# Design review: a minibinder for Muldoonvirus nucleotide reductase subunit C

The starting design is an 88-residue helical minibinder: QSLTMEDLFDKLDEPYFELIMDTMEQLENADDEEKDIYFKLAKANLKNFVITNVPPEDKNRYMDLIDQMDSPEEMESYLEEREKRKQQ

Its target is Muldoonvirus nucleotide reductase subunit C, or possibly one domain of it: MKQLADVLKLIADEFYENGKEPGESWDLVDEDDWTDEGKYQYRSDVYFIPEHDVHVCVSSSRSGSHWSDWYYGDYYFSIVAPQTKTVTVTSYPSLEGDWNEAIINGD

This is the structural model for those sequences.
Amino acid sequence: MKQLADVLKLIADEFYENGKEPGESWDLVDEDDWTDEGKYQYRSDVYFIPEHDVHVCVSSSRSGSHWSDWYYGDYYFSIVAPQTKTVTVTSYPSLEGDWNEAIINGD
Amino acid sequence: QSLTMEDLFDKLDEPYFELIMDTMEQLENADDEEKDIYFKLAKANLKNFVITNVPPEDKNRYMDLIDQMDSPEEMESYLEEREKRKQQ
């Protein structure tokens, strides 16, 4: 089994050899937008690469503003995997019907 | 709250930590020219973690800290210290 570090190196090499663009076979599965944070903006996009059977996250930075030129930084890579998460969603619905009873029976 | 490289390495998800460890293992086995490639790749992986997982207000500081790490020996030291902390 090829180590993931060597696979990641091949992926990064392909990206740079392709002019800092995803390879032709890379499937964009999660597209981001530039963040609006301070002096730097960041983004990360996720691709599936069939040849390696992995997902890669490609992240990058830029600096500047809407009123000046953007200066684009380097690119950063990681191998990632989809995850299914169970999340707890907290909501605060009205205590209709029962909130008066809770107050009365309260403590 | 003080932002340190030790704090960053403690935050790493296990998949990121293991990928950086694997990359540094390849670095140790590589010739001199490839050592620099693997070191840059490990730093890039760490920066990817920062961009994707660290709160917005802390990203710039951690990116700067990673840029200040100039040697594979520093990277290895942070990785080793994290492993020691996990064994306690």

Binder helix 3 runs from the target's helical L8 and K9 across strands carrying C57, S59 and Y76 to S78. From helix 2, binder Y16 meets target S78, and binder L19 meets target L4 and L8. Helix 4 lies against target E37, Y42 and Y76.

All structures and binding effects here are predicted by computation, not measured experimentally. Each round makes substitutions in the parent, the best design up to that point.

## Round 1: positions 16, 48 and 59

Changing Y to L at position 16, N to M at position 48 and K to Y at position 59 is predicted to weaken binding greatly. In the parent, binder N48 hydrogen-bonds to target S59 and the backbone of target C57 and Y76. Methionine lacks the amide for this, a plausible cause, but the variant has no reliable pose to check.

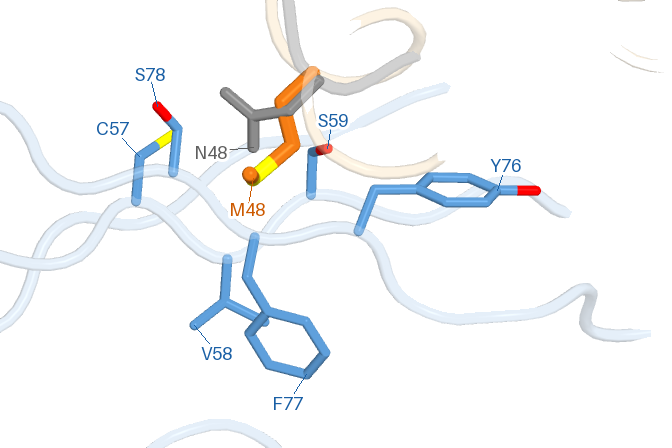
N to M at position 48, overlaid on the parent's pose, with the old side chain gray, the new one orange and target residues, including C57, S59 and Y76, blue. In every panel, a dashed line is a polar contact in that particular model; the description keeps to bonds found in a majority of the models.

## Round 2: positions 41, 52 and 63

With L to W at position 41, T to N at position 52 and M to Y at position 63, the design scores far below the parent. Binder L41 originally fits against target L8 and K9, and binder M63 against target Y42 and Y76. Bulky rings may crowd these sites, though the variant's placement is uncertain.

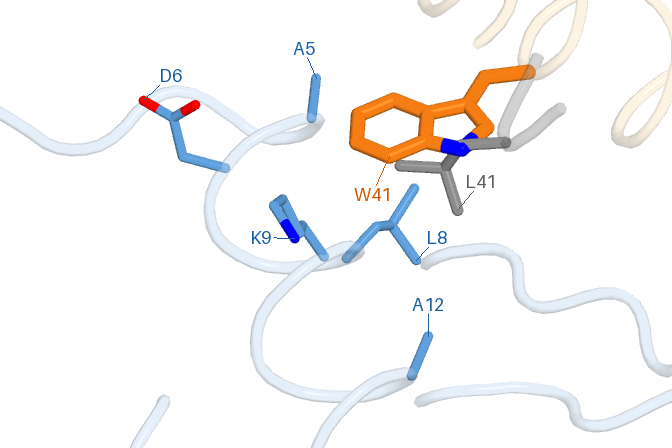
L to W at position 41, with target L8, K9 and A12.

## Round 3: positions 44, 45 and 48

Together, A to P at position 44, N to R at position 45 and N to D at position 48 are predicted to be strongly deleterious. No dependable pose emerges. All three positions face the target's Y76 to S78 strand in the parent. Proline could distort helix 3, and the new charges could be costly to bury.

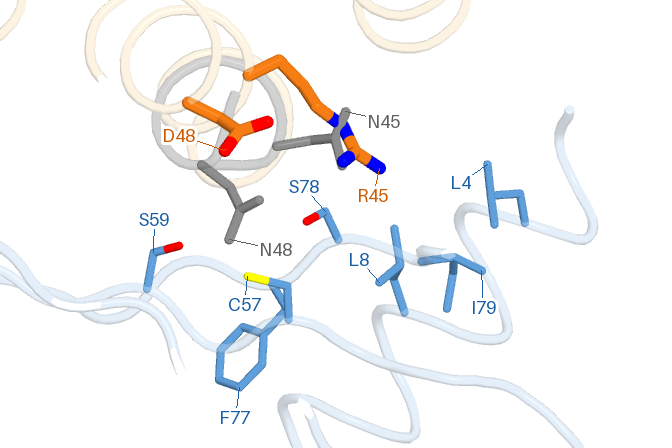
N to D at position 48 and N to R at position 45, with target C57, S59, F77 and S78.

## Round 4: positions 41 and 45

The pair L to Q at position 41 and N to Y at position 45 scores far below the parent. Glutamine puts a polar group where leucine meets target L8, while tyrosine may be too large beside target F77 and S78. Both explanations are tentative, since the binder cannot be placed with confidence.

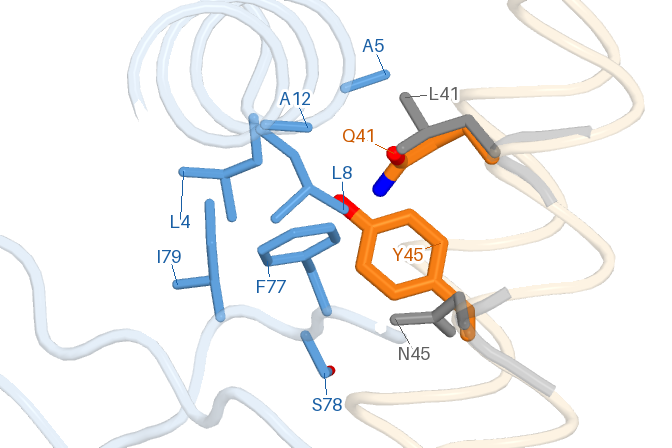
N to Y at position 45 and L to Q at position 41, overlaid on the parent's pose beside target L8, F77 and S78.

## Round 5: positions 16, 25 and 26

Substituting Y to L at position 16, E to N at position 25 and Q to Y at position 26 is predicted to weaken binding sharply. Binder Y26 gains packing on target Q3, A5 and D6, and hydrogen-bonds to the last. However, binder L16 only grazes target S78, and binder N45 loses its bond to the target F77 backbone. Position 25 makes no lasting contact. Losses along the strand may outweigh the gains.

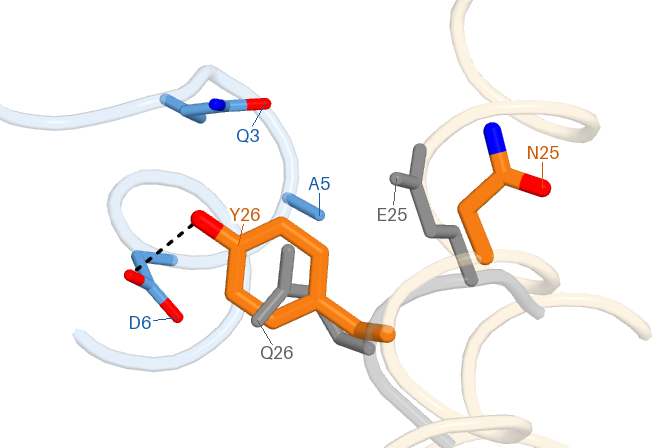
Q to Y at position 26 and E to N at position 25, with target Q3, A5 and D6.

## Round 6: positions 44 and 45

Changing A to S at position 44 and N to V at position 45 is predicted to strengthen binding. Binder S44 stays against target Y76 and adds a hydrogen bond to the target F77 backbone, while binder V45 gives up asparagine's bonds to target F77 and S78. A small hydroxyl may satisfy the strand's backbone more comfortably, although neither change is tested alone. Both are carried into the new parent.

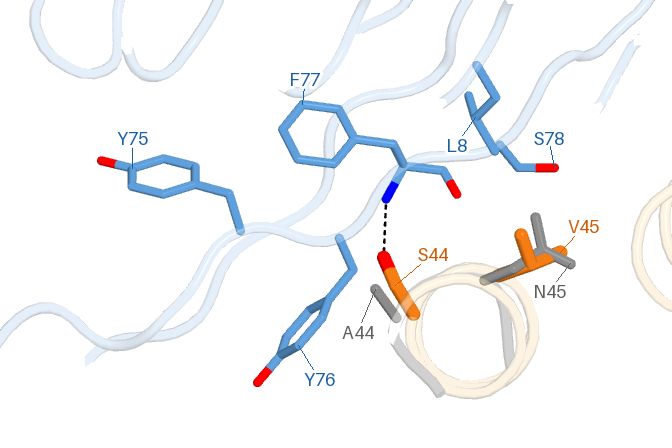
A to S at position 44 and N to V at position 45, with target Y76, F77 and S78.

## Round 7: positions 19, 51 and 59

A variant with L to I at position 19, I to M at position 51 and K to R at position 59 scores below the parent. Binder I19 keeps target I79 but loses L4, L8 and S78. Binder M51 trades target Y76 for S60, and binder R59 misses the salt bridge to target E37. Even conservative substitutions alter shape, which may loosen the fit here.

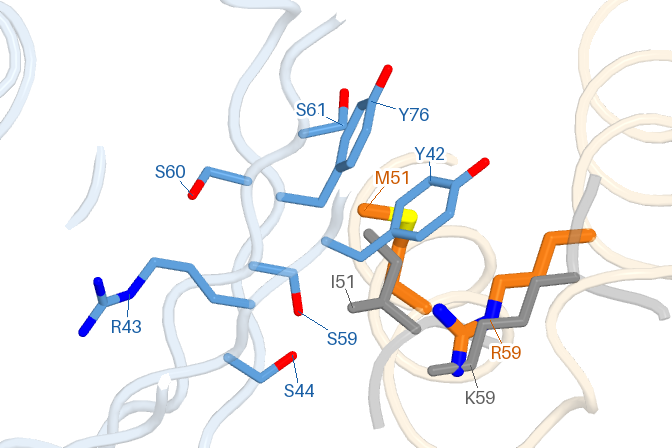
I to M at position 51 and K to R at position 59, with target Y42, S59, S60 and Y76.

## Round 8: positions 38 and 59

The substitutions Y to F at position 38 and K to Q at position 59 are predicted to be neutral, and the parent stays. Binder F38 loses the hydrogen bond to target D6 but rests against target K9. Binder Q59 keeps target Y42 without the salt bridge to target E37. Neither polar link appears essential.

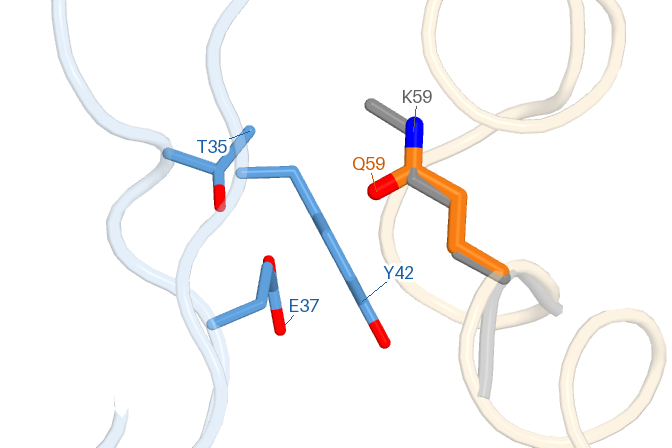
K to Q at position 59, with target T35, E37 and Y42.

## Round 9: positions 44, 48 and 63

Combining S to F at position 44, N to K at position 48 and M to L at position 63 is predicted to be highly deleterious. The parent's S44 and N48 both hydrogen-bond to the target backbone. A large ring and a long charged chain probably fit poorly so close to the strands, but there is no trustworthy pose to confirm this.

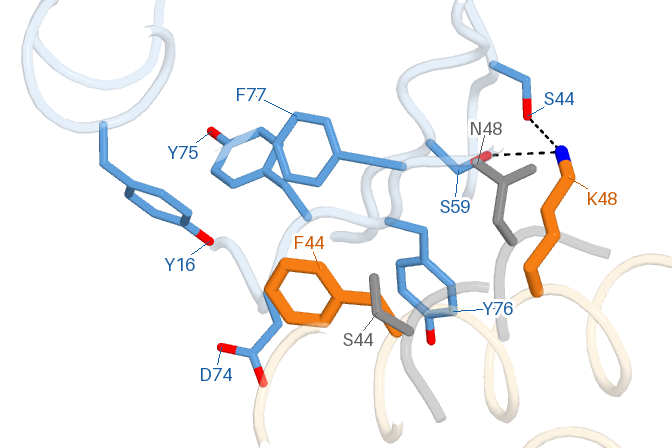
N to K at position 48 and S to F at position 44, with target S59, Y76 and F77.

## Round 10: positions 19 and 38

With L to G at position 19 and Y to N at position 38, binding is predicted to weaken greatly. Binder G19 merely brushes target L4, where leucine also reaches target L8, S78 and I79. Binder N38 bonds to target K9 instead of D6, and binder I37 loses its packing on that lysine. Lost hydrophobic cover and glycine's flexibility in a helix may both contribute.

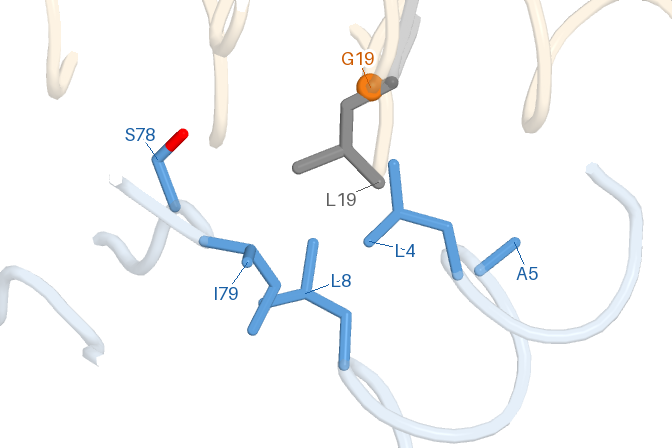
L to G at position 19, with target L4, L8, S78 and I79.

## Round 11: positions 51 and 56

The pair I to T at position 51 and P to E at position 56 scores about level with the parent and is not kept. Binder T51 exchanges packing on target Y76 for hydrogen bonds to target S44 and S59. Binder E56 bonds to the backbone of target D36 and E37, but sits near the latter's negative charge. Gains and penalties may cancel.

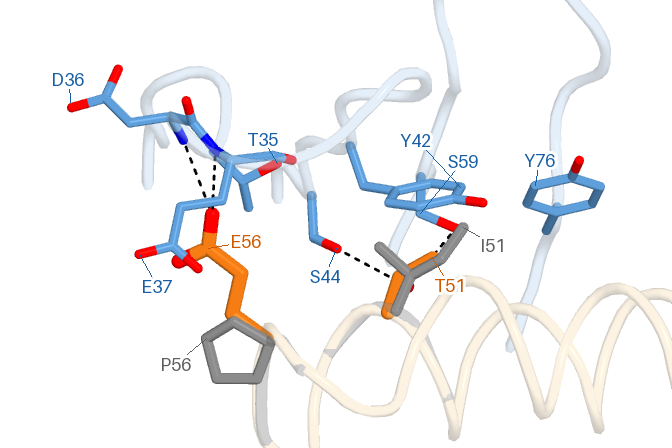
I to T at position 51 and P to E at position 56, with target D36, E37, S44 and S59.

## Round 12: positions 22 and 59

Changing D to E at position 22 and K to R at position 59 leaves predicted binding about the same, so the parent stands. Binder E22 packs more broadly, over target Q3, L4 and A5, but loses the bond to the target A5 backbone. Binder R59 this time preserves the salt bridge to target E37, so arginine itself does not preclude it.

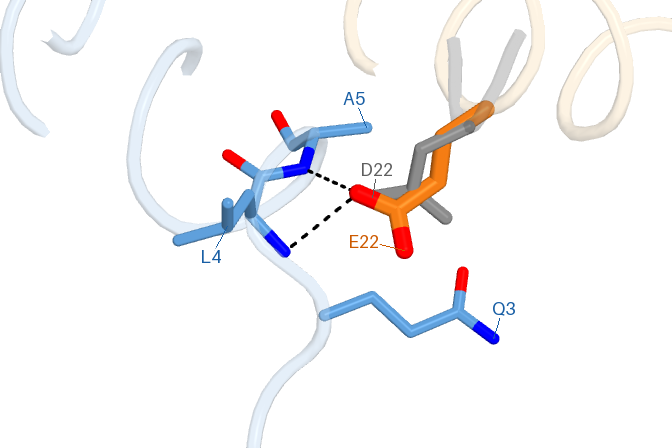
D to E at position 22, with target Q3, L4 and A5.

## Round 13: positions 19, 44 and 47

Introducing L to D at position 19, S to I at position 44 and K to F at position 47 gives a design that scores far below the parent. Its pose is unresolved. Plausibly, aspartate is ill suited to the hydrophobic target L4, L8 and I79, and isoleucine cannot replace serine's bond to target F77.

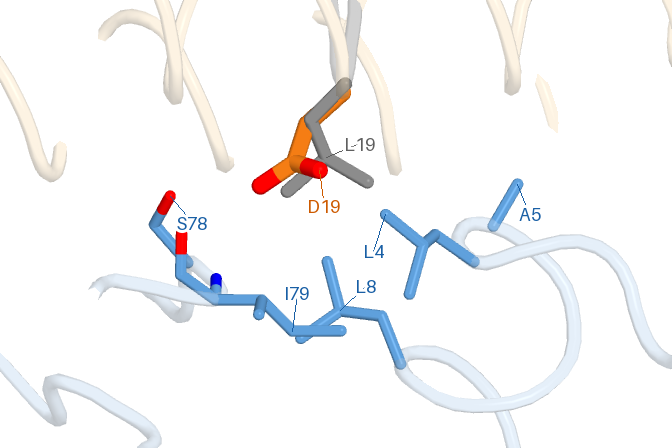
L to D at position 19, overlaid on the parent's pose beside target L4, L8 and I79.

## Round 14: positions 48 and 51

Together, N to F at position 48 and I to V at position 51 are predicted to weaken binding severely. Binder F48 lies against target C57, S78 and V80 but makes none of asparagine's hydrogen bonds. The shorter binder V51 retains only target Y42. Both lose target Y76, suggesting a poorer fit across the strands.

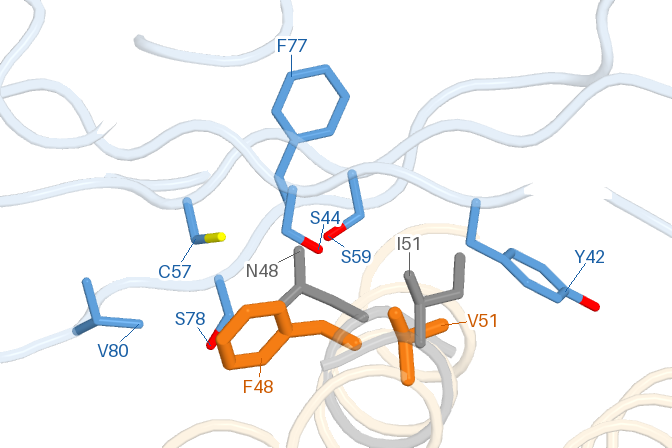
N to F at position 48 and I to V at position 51, with target Y42, C57, S78 and V80.

## Round 15: positions 26, 52 and 60

Combining Q to I at position 26, T to R at position 52 and N to P at position 60 is predicted to be beneficial. The binder shifts, with its I26 covering target M1, L4 and A5 and its R52 reaching target S44 and C57. Binder P60 meets target Y40 in place of a hydrogen bond to target Y42, and binder D22 loses its bonds to the target backbone. Broader packing may more than compensate, though individual contributions are unknown. This variant becomes the parent.

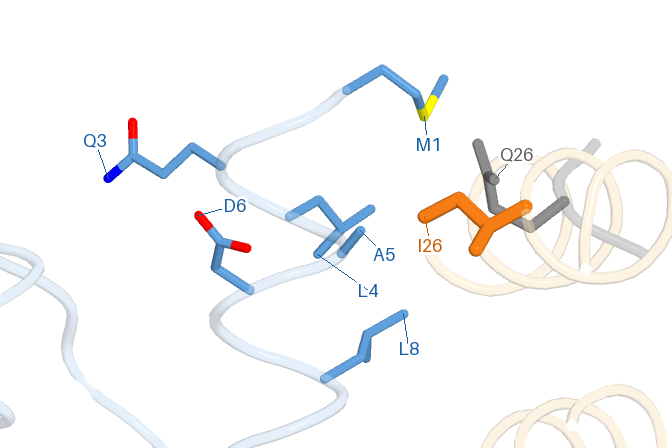
Q to I at position 26, with target M1, L4 and A5.

## Round 16: positions 47 and 52

The substitutions K to M at position 47 and R to E at position 52 are predicted to be neutral and are not adopted. Binder M47 still leans on target Y76, while binder E52 replaces arginine's packing with a hydrogen bond to target S44. Positive charge seems unnecessary at these positions.

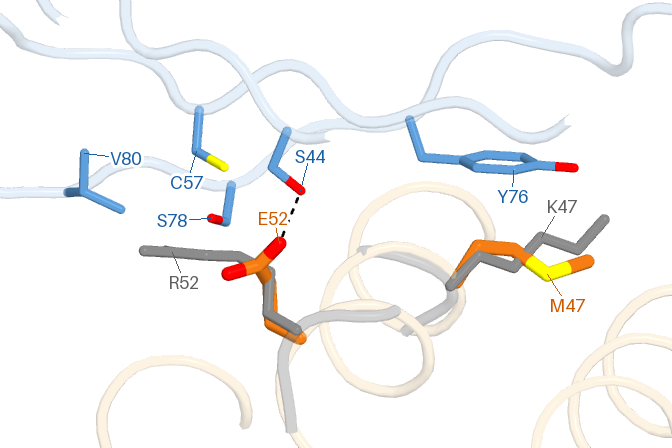
R to E at position 52 and K to M at position 47, with target S44, C57 and Y76.

## Round 17: positions 15 and 47

A design with P to F at position 15 and K to R at position 47 scores far below the parent. Binder F15 gains target I79 and V80, and binder R47 keeps target Y76. Elsewhere, binder Y16 loses its hydrogen bond to target S78 and binder L19 its packing there, while binder V45 gains strand contacts. These mixed changes do not clearly explain so large a drop.

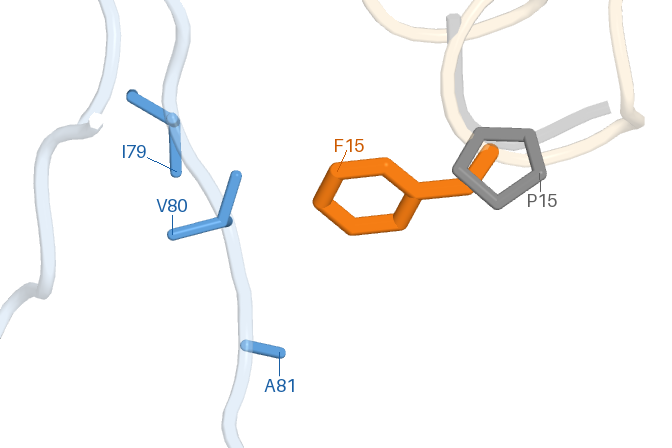
P to F at position 15, with target I79, V80 and A81.

## Round 18: positions 19, 56 and 59

Changing L to E at position 19, P to L at position 56 and K to M at position 59 is predicted to be deleterious. Binder E19 bonds to the target I79 backbone but leaves target L4. Binder L56 and M59 meet target Y42 without engaging target E37, and binder Y16 loses target S78. Reduced cover of target L4 may be part of the cost.

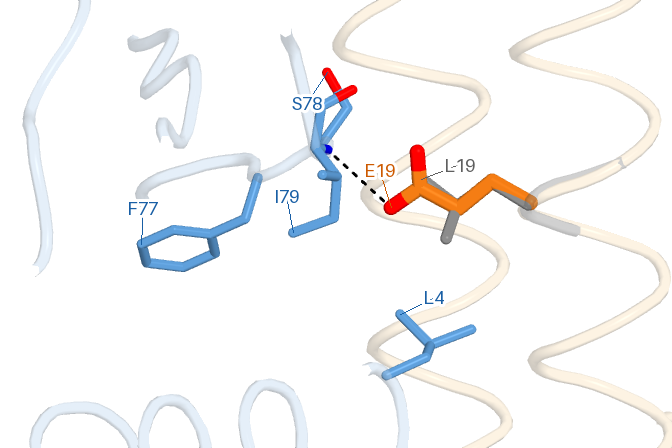
L to E at position 19, with target L4, S78 and I79.

## Round 19: positions 56 and 71

With P to N at position 56 and S to T at position 71, predicted binding is essentially unchanged, and the parent is retained. Binder N56 hydrogen-bonds to target E37 as binder K59 loses its salt bridge there, possibly an even exchange. Position 71, in a binder loop, has no persistent target contact.

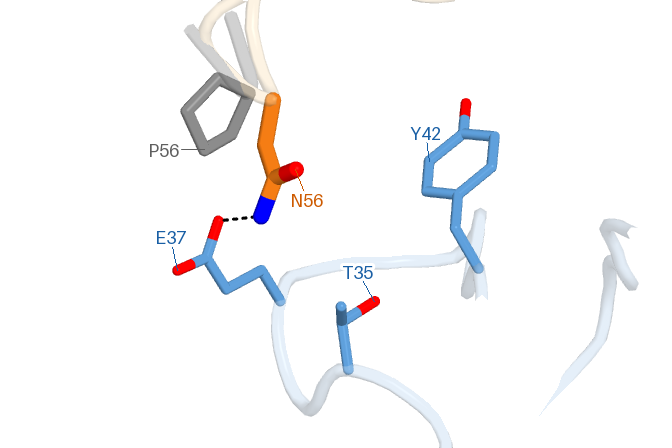
P to N at position 56, with target T35, E37 and Y42.

## The final design and what the target favors

The best design overall comes from round 15: QSLTMEDLFDKLDEPYFELIMDTMEILENADDEEKDIYFKLAKSVLKNFVIRNVPPEDKPRYMDLIDQMDSPEEMESYLEEREKRKQQ

It carries A to S at position 44 and N to V at position 45, followed by Q to I at position 26, T to R at position 52 and N to P at position 60. It scores far above the starting design, with a confidently predicted interface.

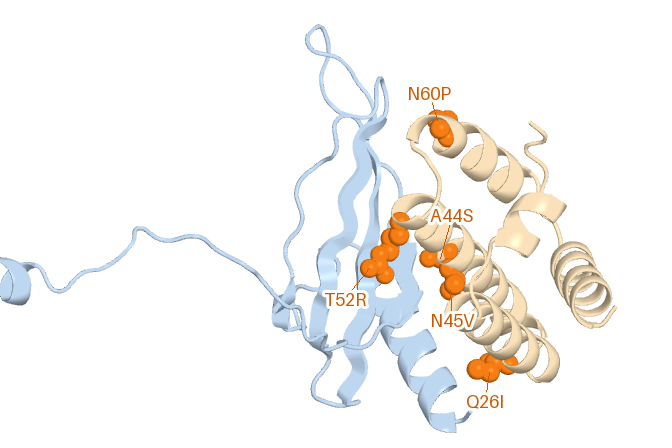
The final complex, with the target pale blue, the binder pale orange and side chains that differ from the start as orange spheres.

The predictions favor compact polar residues on helix 3 where it crosses the target's strands: serine at position 44 for the target F77 backbone, and asparagine at position 48 for target S59 and S78. Around them they favor aliphatic packing, with binder L19 and I26 covering target L4 and its neighbors, binder L41 against target L8, A12 and F77, and binder V45 beside that same phenylalanine. Binder Y16 at target S78 and M63 at target Y76 also look worth keeping.

Positions 38, 47, 51, 52, 56 and 59 each accept some substitution without predicted loss, and the salt bridge to target E37 appears optional. Because substitutions always come in groups, these preferences are inferences. On that basis, the predictions argue against replacing binder N48, placing proline or bulk at position 44, putting a polar or oversized residue at position 41, or using glycine or an acid at position 19.